The chemical problem at this site is that greasy and charged groups sit side by side. The target is a response regulator from a TACK group archaeon, possibly just one domain of it. It presents a helix where hydrophobic side chains are mixed with acids, next to a loop with exposed backbone and more charge. A binder has to cover the nonpolar surface without stranding the polar groups around it.

Target sequence: MATQVIVVEDDNDSREILSEYLEMKEIKVVAKAQNGKEAVEMYTKFQPEVVLLDIVMPGYDGFYALERIREFDNNAKVIFVTAATNATTQERLFKSDVDGIVFKPYEMDELMKAISIVKNGGKSIPKSVRSIVHG

Starting 92-residue minibinder: MTEEEVEKKVERIRRIANVGIGGKGMDLFTKNSLIKLFKIGAETYEEVKDSGFIDDADEVLEMAKQFREKILEKYKNDKDPKLEEIKKILSN

This is the structural model for those sequences.
């Protein structure tokens, strides 16, 4: 049975090629969104197994989407897929308690592994983010 | 392979080949992953050609070669043997 995901990314090219790659790997992209508000709307409607969510988007960003999605579904499984690497953003990433993080650029297998881990209730967090931990 | 299956595969390659035109799609994946996407295009060409859909195969071939050129330009100073490998795929 195909894993159902939503892809949230404001750049049209990135959103489309990520979606095509996922479909090639037999992951079903049930909806696409280009900002955090659309992400919340699509989550509410489709309730996917995993959300692939960029952070930096105009207006309604990925942190907005994460917060609102989890207000709707406390058990929502979310992976940030993002290039955002500054220290402030990384601290927010850790505090968000998101289920997974994949930094752009990524290996295709890295994303597939993250989806598998998170779908099954695990956490897929890079060491660089974990090293920010304070006790 | 059916006509519908060919149309789906050609459209997939067309979307891949259009990555980076006016956008940041080439920055989404690593070098190795972009090479894998090119190889998918090359395999698709052979499948479509062997199934007898010659005009569609010619379109896939052109799109795969264009995508390869984008990879080679992006990594023009990189000496990775995998980049030399893809220069030879579809060259003959």
């Amino acid at each position: 049975m195909a894993t159902q995901v939503i892809v949230v990314e404001d750049d049209n090219d990135s959103r489309e090629i990520l979606s095509e790659y996922l479909e090639m790997k037999e992951i079903k992209v049930v909806a696409k969104a280009q900002n955090g508000k659309e992400a919340v709307e699509m989550y509410t409607k489709f309730q996917p197994e995993v959300v692939l969510l960029d952070i930096v988007m105009p207006g309604y960003d990925g942190f907005y989407a994460l917060e609102r999605i989890r207000e709707f579904d406390n058990n929502a499984k979310v992976i940030f897929v993002t290039a955002a690497t500054n220290a402030t953003t990384q601290e927010r990433l850790f505090k968000s308690d998101v289920d997974g993080i994949v930094f752009k650029p990524y290996e295709m297998d890295e994303l597939m592994k993250a989806i598998s881990i998170v779908k099954n209730g695990g956490k897929s967090i890079p060491k660089s983010v974990r090293s920010i931990v304070h006790g | 392979m059916t006509e519908e299956e060919v149309e789906k595969k050609v459209e997939r390659i067309r979307r891949i080949a259009n990555v980076g035109i006016g956008g940041k799609g080439m920055d989404l994946f690593t070098k190795n992953s972009l090479i894998k996407l090119f190889k998918i295009g090359a395999e698709t060409y052979e499948e479509v050609k062997d199934s007898g859909f010659i005009d569609d195969a010619d379109e896939v071939l052109e799109m795969a070669k264009q995508f390869r050129e984008k990879i080679l330009e992006k990594y023009k100073n990189d000496k990775d043997p995998k980049l030399e490998e893809i220069k030879k795929i579809l060259s003959n």

All structures and effects described here come from computation, with none measured in an experiment.

At the start, the binder's first helix lies along the target helix, with V19 on target I17, R12 on target M24 and R15 paired with target E20. Binder L28 and T30 hydrogen bond, backbone to backbone, with target Y106, and F29 sits between them against target I17, Y21, Y106 and M108. The third helix adds S33, K36, L37 and I40. Each round mutates the best binder so far, which I call the template.

Round 1 changes K to L at position 24, in the second helix, and comes out behind in the prediction. The lysine only grazes target D11, D13 and S14, and the leucine variant has no reliable docked arrangement. A positive charge near two acids may help even without close contact.

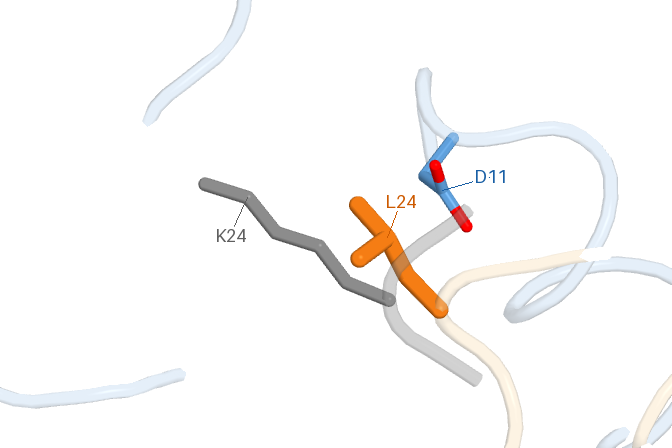
K to L at position 24 near target D11, with the old side chain gray, the new one orange and target residues blue. The close-ups each come from a single predicted structure, whose polar contacts are dashed; only those that persist from model to model count as bonds in the text.

Round 2 combines I to T at position 21, L to A at position 28 and F to L at position 29. The modelled interface deteriorates, and the binder can no longer be placed with confidence. I21 has no consistent target contact, but L28 rests on target L18, K104 and Y106, beside the well-packed F29. Shrinking both may remove too much nonpolar surface, though the three effects can't be separated.

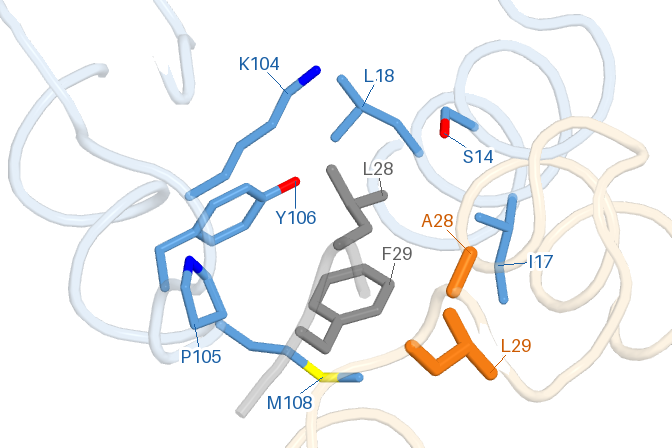
L to A at position 28 and F to L at position 29, overlaid on the earlier pose near target I17, L18 and Y106.

In round 3, T to I at position 30 is predicted to diminish binding, again leaving the docking uncertain. This loop threonine lies against target P105, Y106 and E107 and hydrogen bonds to E107. Isoleucine keeps the branched shape but has no polar group, which probably suits this acidic edge poorly.

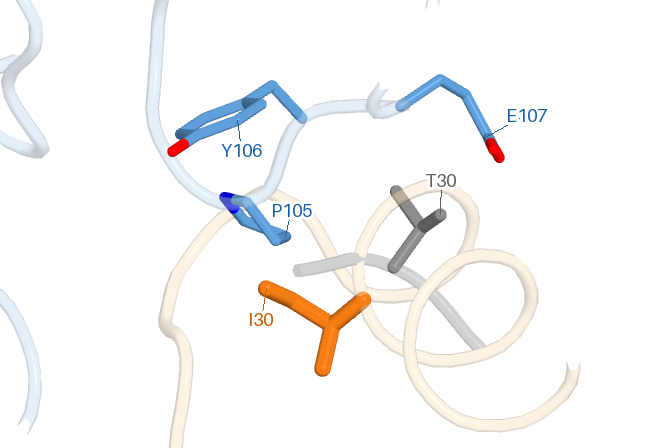
T to I at position 30, overlaid on the earlier pose beside target P105, Y106 and E107.

Round 4, N to L at position 18, leaves the prediction essentially level. The asparagine in the first helix just brushes target D13, and leucine finds no lasting partner, so the template stays.

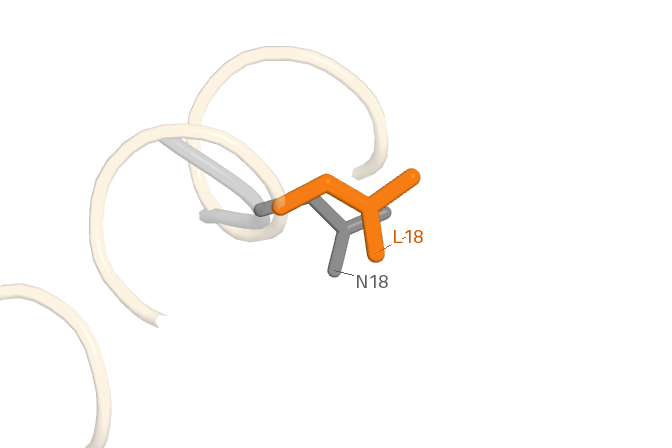
N to L at position 18, with no target residue close enough to draw.

With S to H at position 33, round 5 comes out behind in the prediction. The serine hydrogen bonds to target E107 and the backbone of target M108, while the histidine variant yields no dependable complex. A ring is presumably too bulky for a spot where a small hydroxyl reaches the backbone.

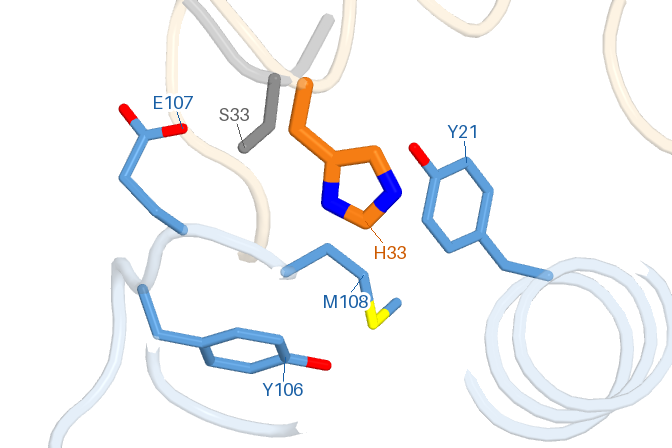
S to H at position 33 among target Y21, Y106, E107 and M108.

Round 6 brings T to K at position 30, N to D at position 32 and E to F at position 62. The modelled interface improves greatly, and this becomes the template. K30 keeps the threonine's packing and backbone bond, and trades the hydrogen bond to target E107 for a salt bridge with target E110. D32 gains a backbone hydrogen bond to E107, despite bringing like charges together, and so does S33. F62, in the fourth helix, makes no steady target contact. A firmer hold on the loop is a plausible explanation, but no one mutation can take the credit.

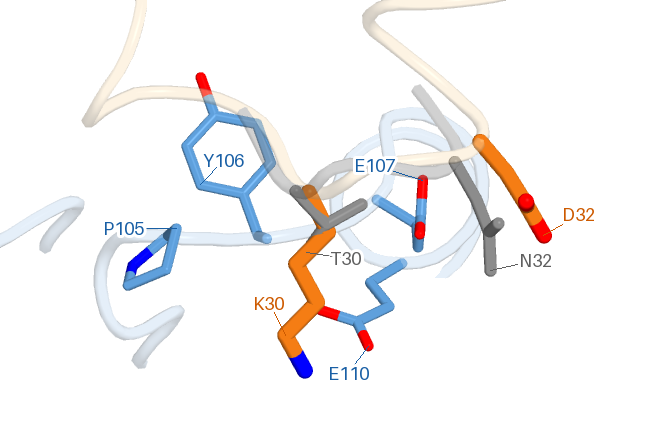
T to K at position 30 and N to D at position 32, with target P105, Y106, E107 and E110.

Round 7 pairs R to Y at position 12 with L to A at position 28, and falls far behind in the prediction. In the template, R12 covers target M24 and forms a salt bridge with target E20. Tyrosine touches target I17 and E20 but offers no charge. A28 keeps the backbone bond and loses the packing on target S14, K104 and Y106, while F29 and L37 slip off target Y21. Either mutation could be responsible.

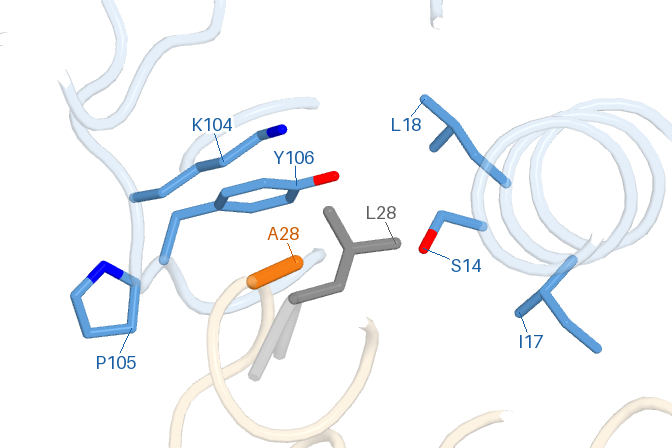
L to A at position 28 near target S14, K104 and Y106.

Round 8 reverses a charge, K to D at position 36, and is predicted to boost binding. By now the lysine only skims target Y21. Aspartate packs against that tyrosine, hydrogen bonds to it and forms a salt bridge with target K25. Although the site is mostly acidic, this corner apparently prefers an acid, and D36 joins the template.

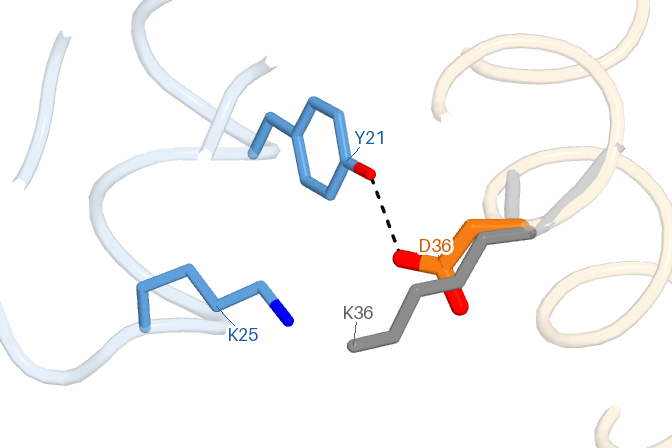
K to D at position 36 with target Y21 and K25.

In round 9, D to A at position 27 and L to A at position 37 make the modelled interface deteriorate sharply. Residue 27, in the second helix, is only marginally in touch with target K104 and P105 in either form. L37 packs on target I17 and Y21, and alanine reaches neither. That lost hydrophobic contact is the likelier cause, though the missing acid may also matter.

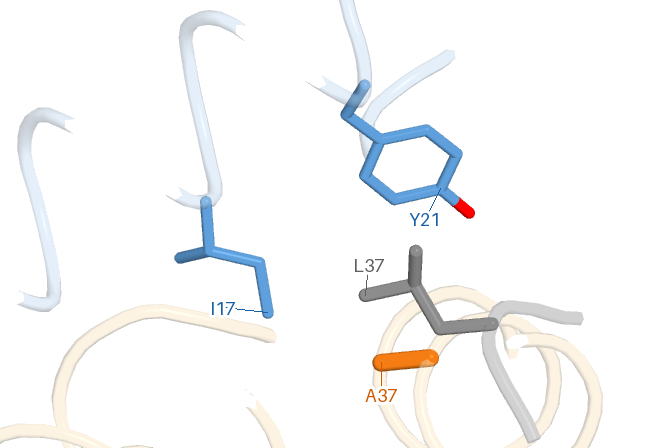
L to A at position 37 facing target I17 and Y21.

Round 10 changes D to M at position 27, L to S at position 28 and F to M at position 29, and is predicted to diminish binding substantially. M27 stays peripheral, and S28 retains only the backbone bond to target Y106. M29 still touches target Y21 and Y106 but loses I17. A flexible chain may fill this space less well than a flat ring, although the other mutations blur the comparison.

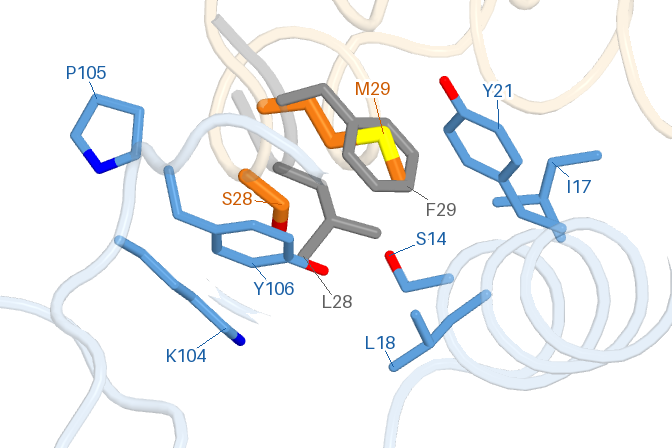
L to S at position 28 and F to M at position 29 near target I17, Y21 and Y106.

Round 11 is I to L at position 40, and it comes out far behind in the prediction. Both isomers pack on target M24. With leucine, however, R12 loses that methionine, D36 loses its salt bridge to target K25, and L37 leaves target I17. Moving the branch point seems enough to disturb how the helices sit.

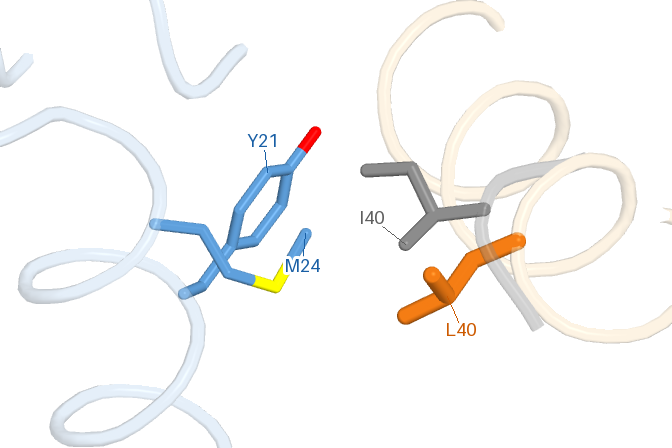
I to L at position 40 beside target Y21 and M24.

For round 12, D to A at position 32, the modelled interface deteriorates markedly. The backbone bond to target E107 survives, while the side-chain packing goes. Removing an acid next to E107 might be expected to help, so charge doesn't explain this. Aspartate often stabilizes the beginning of a helix, and it may be doing so for the third helix here.

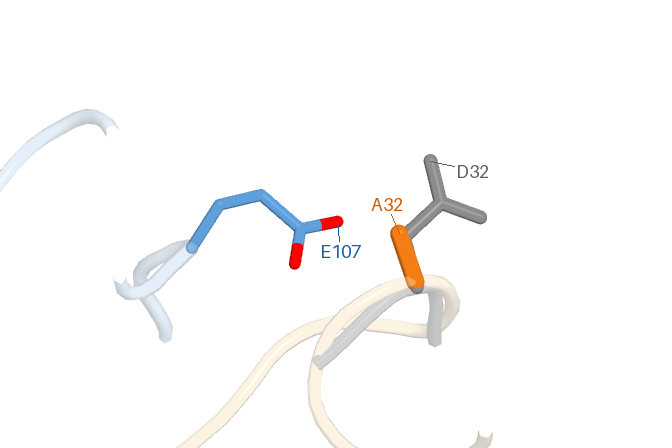
D to A at position 32 next to target E107.

Round 13 combines G to R at position 22, D to N at position 32 and K to R at position 39. It is predicted to diminish binding. R22, in the first helix, gains a salt bridge with target D13, N32 keeps the bond and packing with target E107, and residue 39 remains out of contact. L37 does lose target I17, but the contacts otherwise give little reason for the decline.

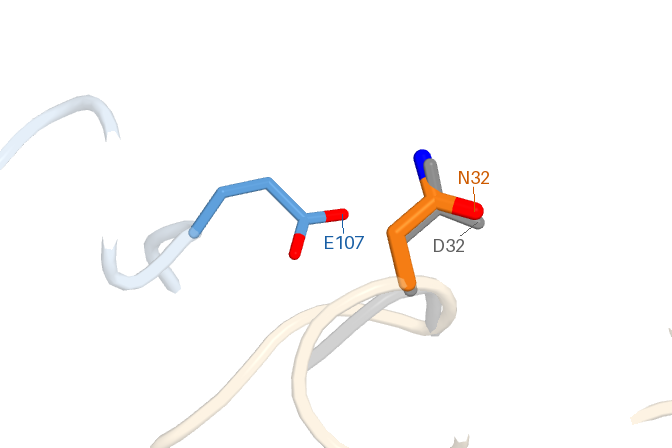
D to N at position 32 next to target E107.

Round 14, I to L at position 16 with L to A at position 28, comes out behind in the prediction. L16 extends its reach from target M24 to I17 and E20, whereas A28 gives up its side-chain packing, and L37 loses target I17. Broader contact by the first helix does not secure a gain in this combination.

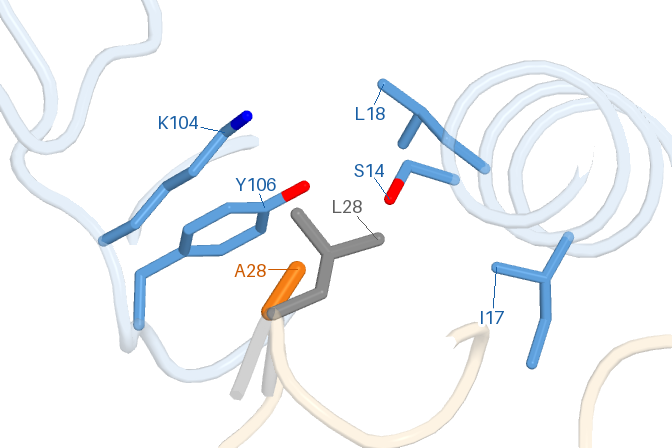
L to A at position 28 near target S14, K104 and Y106.

Round 15 makes D to N at position 27 and L to F at position 37, and the modelled interface deteriorates badly. N27 remains at the fringe. F37 touches target I17 and Y21 as leucine does, but S33 loses Y21 and D36 loses its bridge to target K25. The larger ring may crowd its neighbors. As in round 9, though, the acid at position 27 is gone too.

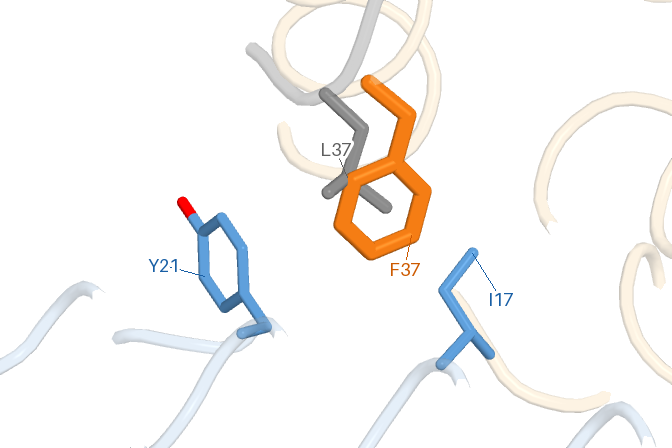
L to F at position 37 against target I17 and Y21.

In round 16, R to H at position 12 and I to M at position 40 land far behind in the prediction. Histidine still covers target M24 but replaces the salt bridge to target E20 with a hydrogen bond. M40 touches target Y21 as well as M24, and L37 comes off target I17.

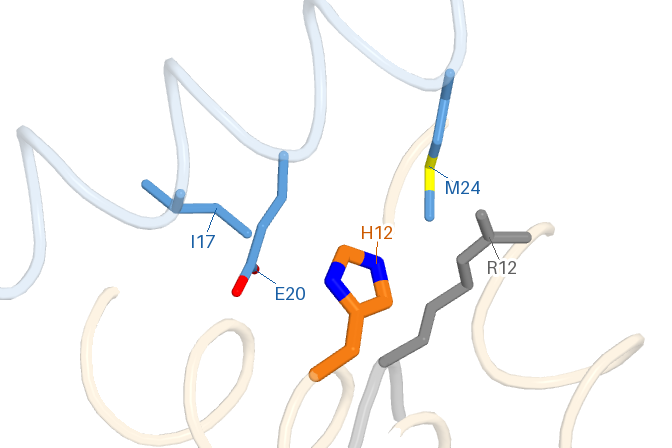
R to H at position 12 with target I17, E20 and M24.

Round 17 takes I to M at position 40 alone, and is predicted to diminish binding greatly. This mutation is therefore enough for a large drop, which leaves the cost of H12 unclear. Methionine again adds target Y21, so the contacts don't account for the result. Together with round 11, it suggests that isoleucine's compact, beta-branched shape matters.

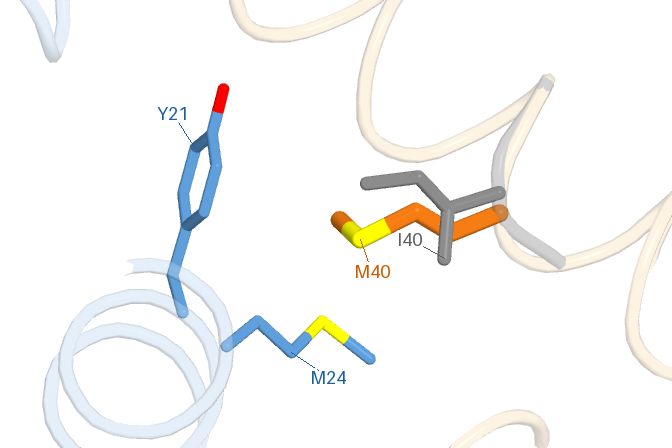
I to M at position 40 beside target Y21 and M24.

Round 18 pairs V to A at position 19 with L to S at position 28, and comes out ahead in the prediction, so both are kept. A19 stays on target I17 and adds D13, while R15 and I16 gain packing on target E20 and I16 also reaches I17. The smaller residue may let the first helix settle closer. S28 keeps just the backbone bond to target Y106. Leucine is evidently dispensable here in this combination, so the earlier losses can't simply be blamed on removing it.

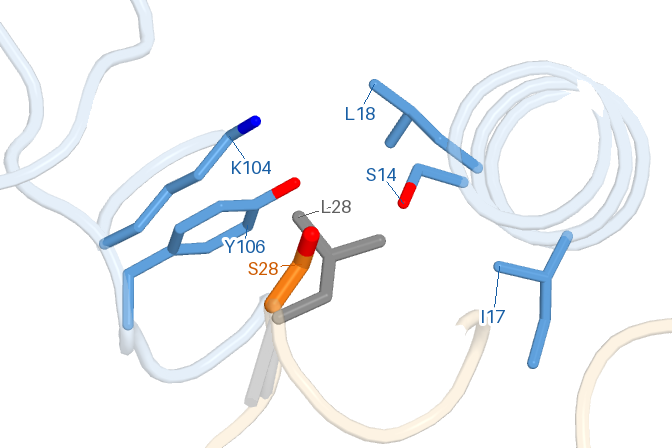
L to S at position 28 near target S14, K104 and Y106.

That variant is the best overall. It carries A19, S28, K30, D32, D36 and F62, and comes out far ahead of the start, with a confidently modelled interface.

Final sequence: MTEEEVEKKVERIRRIANAGIGGKGMDSFKKDSLIDLFKIGAETYEEVKDSGFIDDADEVLFMAKQFREKILEKYKNDKDPKLEEIKKILSN

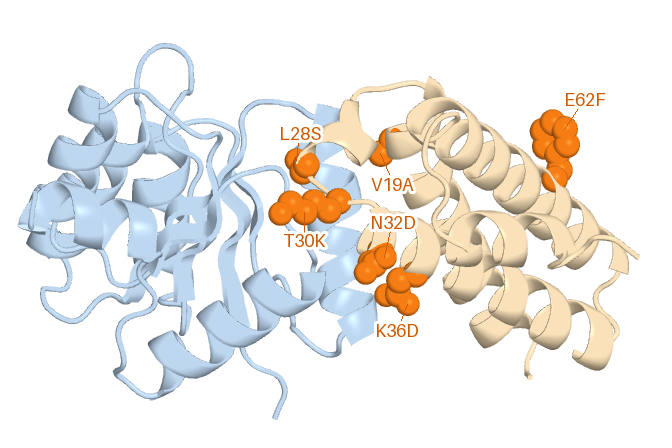
The whole final complex, with the target pale blue, the binder pale orange and side chains that differ from the start as orange spheres.

For this target, the predictions favor closely fitted nonpolar cover over I17, Y21 and M24. The binder supplies it with F29, L37 and I40, supported by I16 and a small residue at position 19. The case for isoleucine at position 40 is the clearest, since both replacements are tested alone.

At the target loop, they favor backbone hydrogen bonds from binder positions 28 and 30 to Y106, with a small hydroxyl at position 33 and aspartate at position 32 beside E107. Lysine suits position 30, although its bridge to target E110 is absent from the final model.

Charges are best matched locally, with R12 and R15 facing target E20, K24 near target D11 and D13, and D36 facing target Y21 and K25. The predictions argue against hydrophobic replacements at positions 24 and 30, bulk at position 33 and alanine at position 32. Resizing L37 or replacing R12, D27 or F29 also looks risky, though that evidence comes only from combined mutations.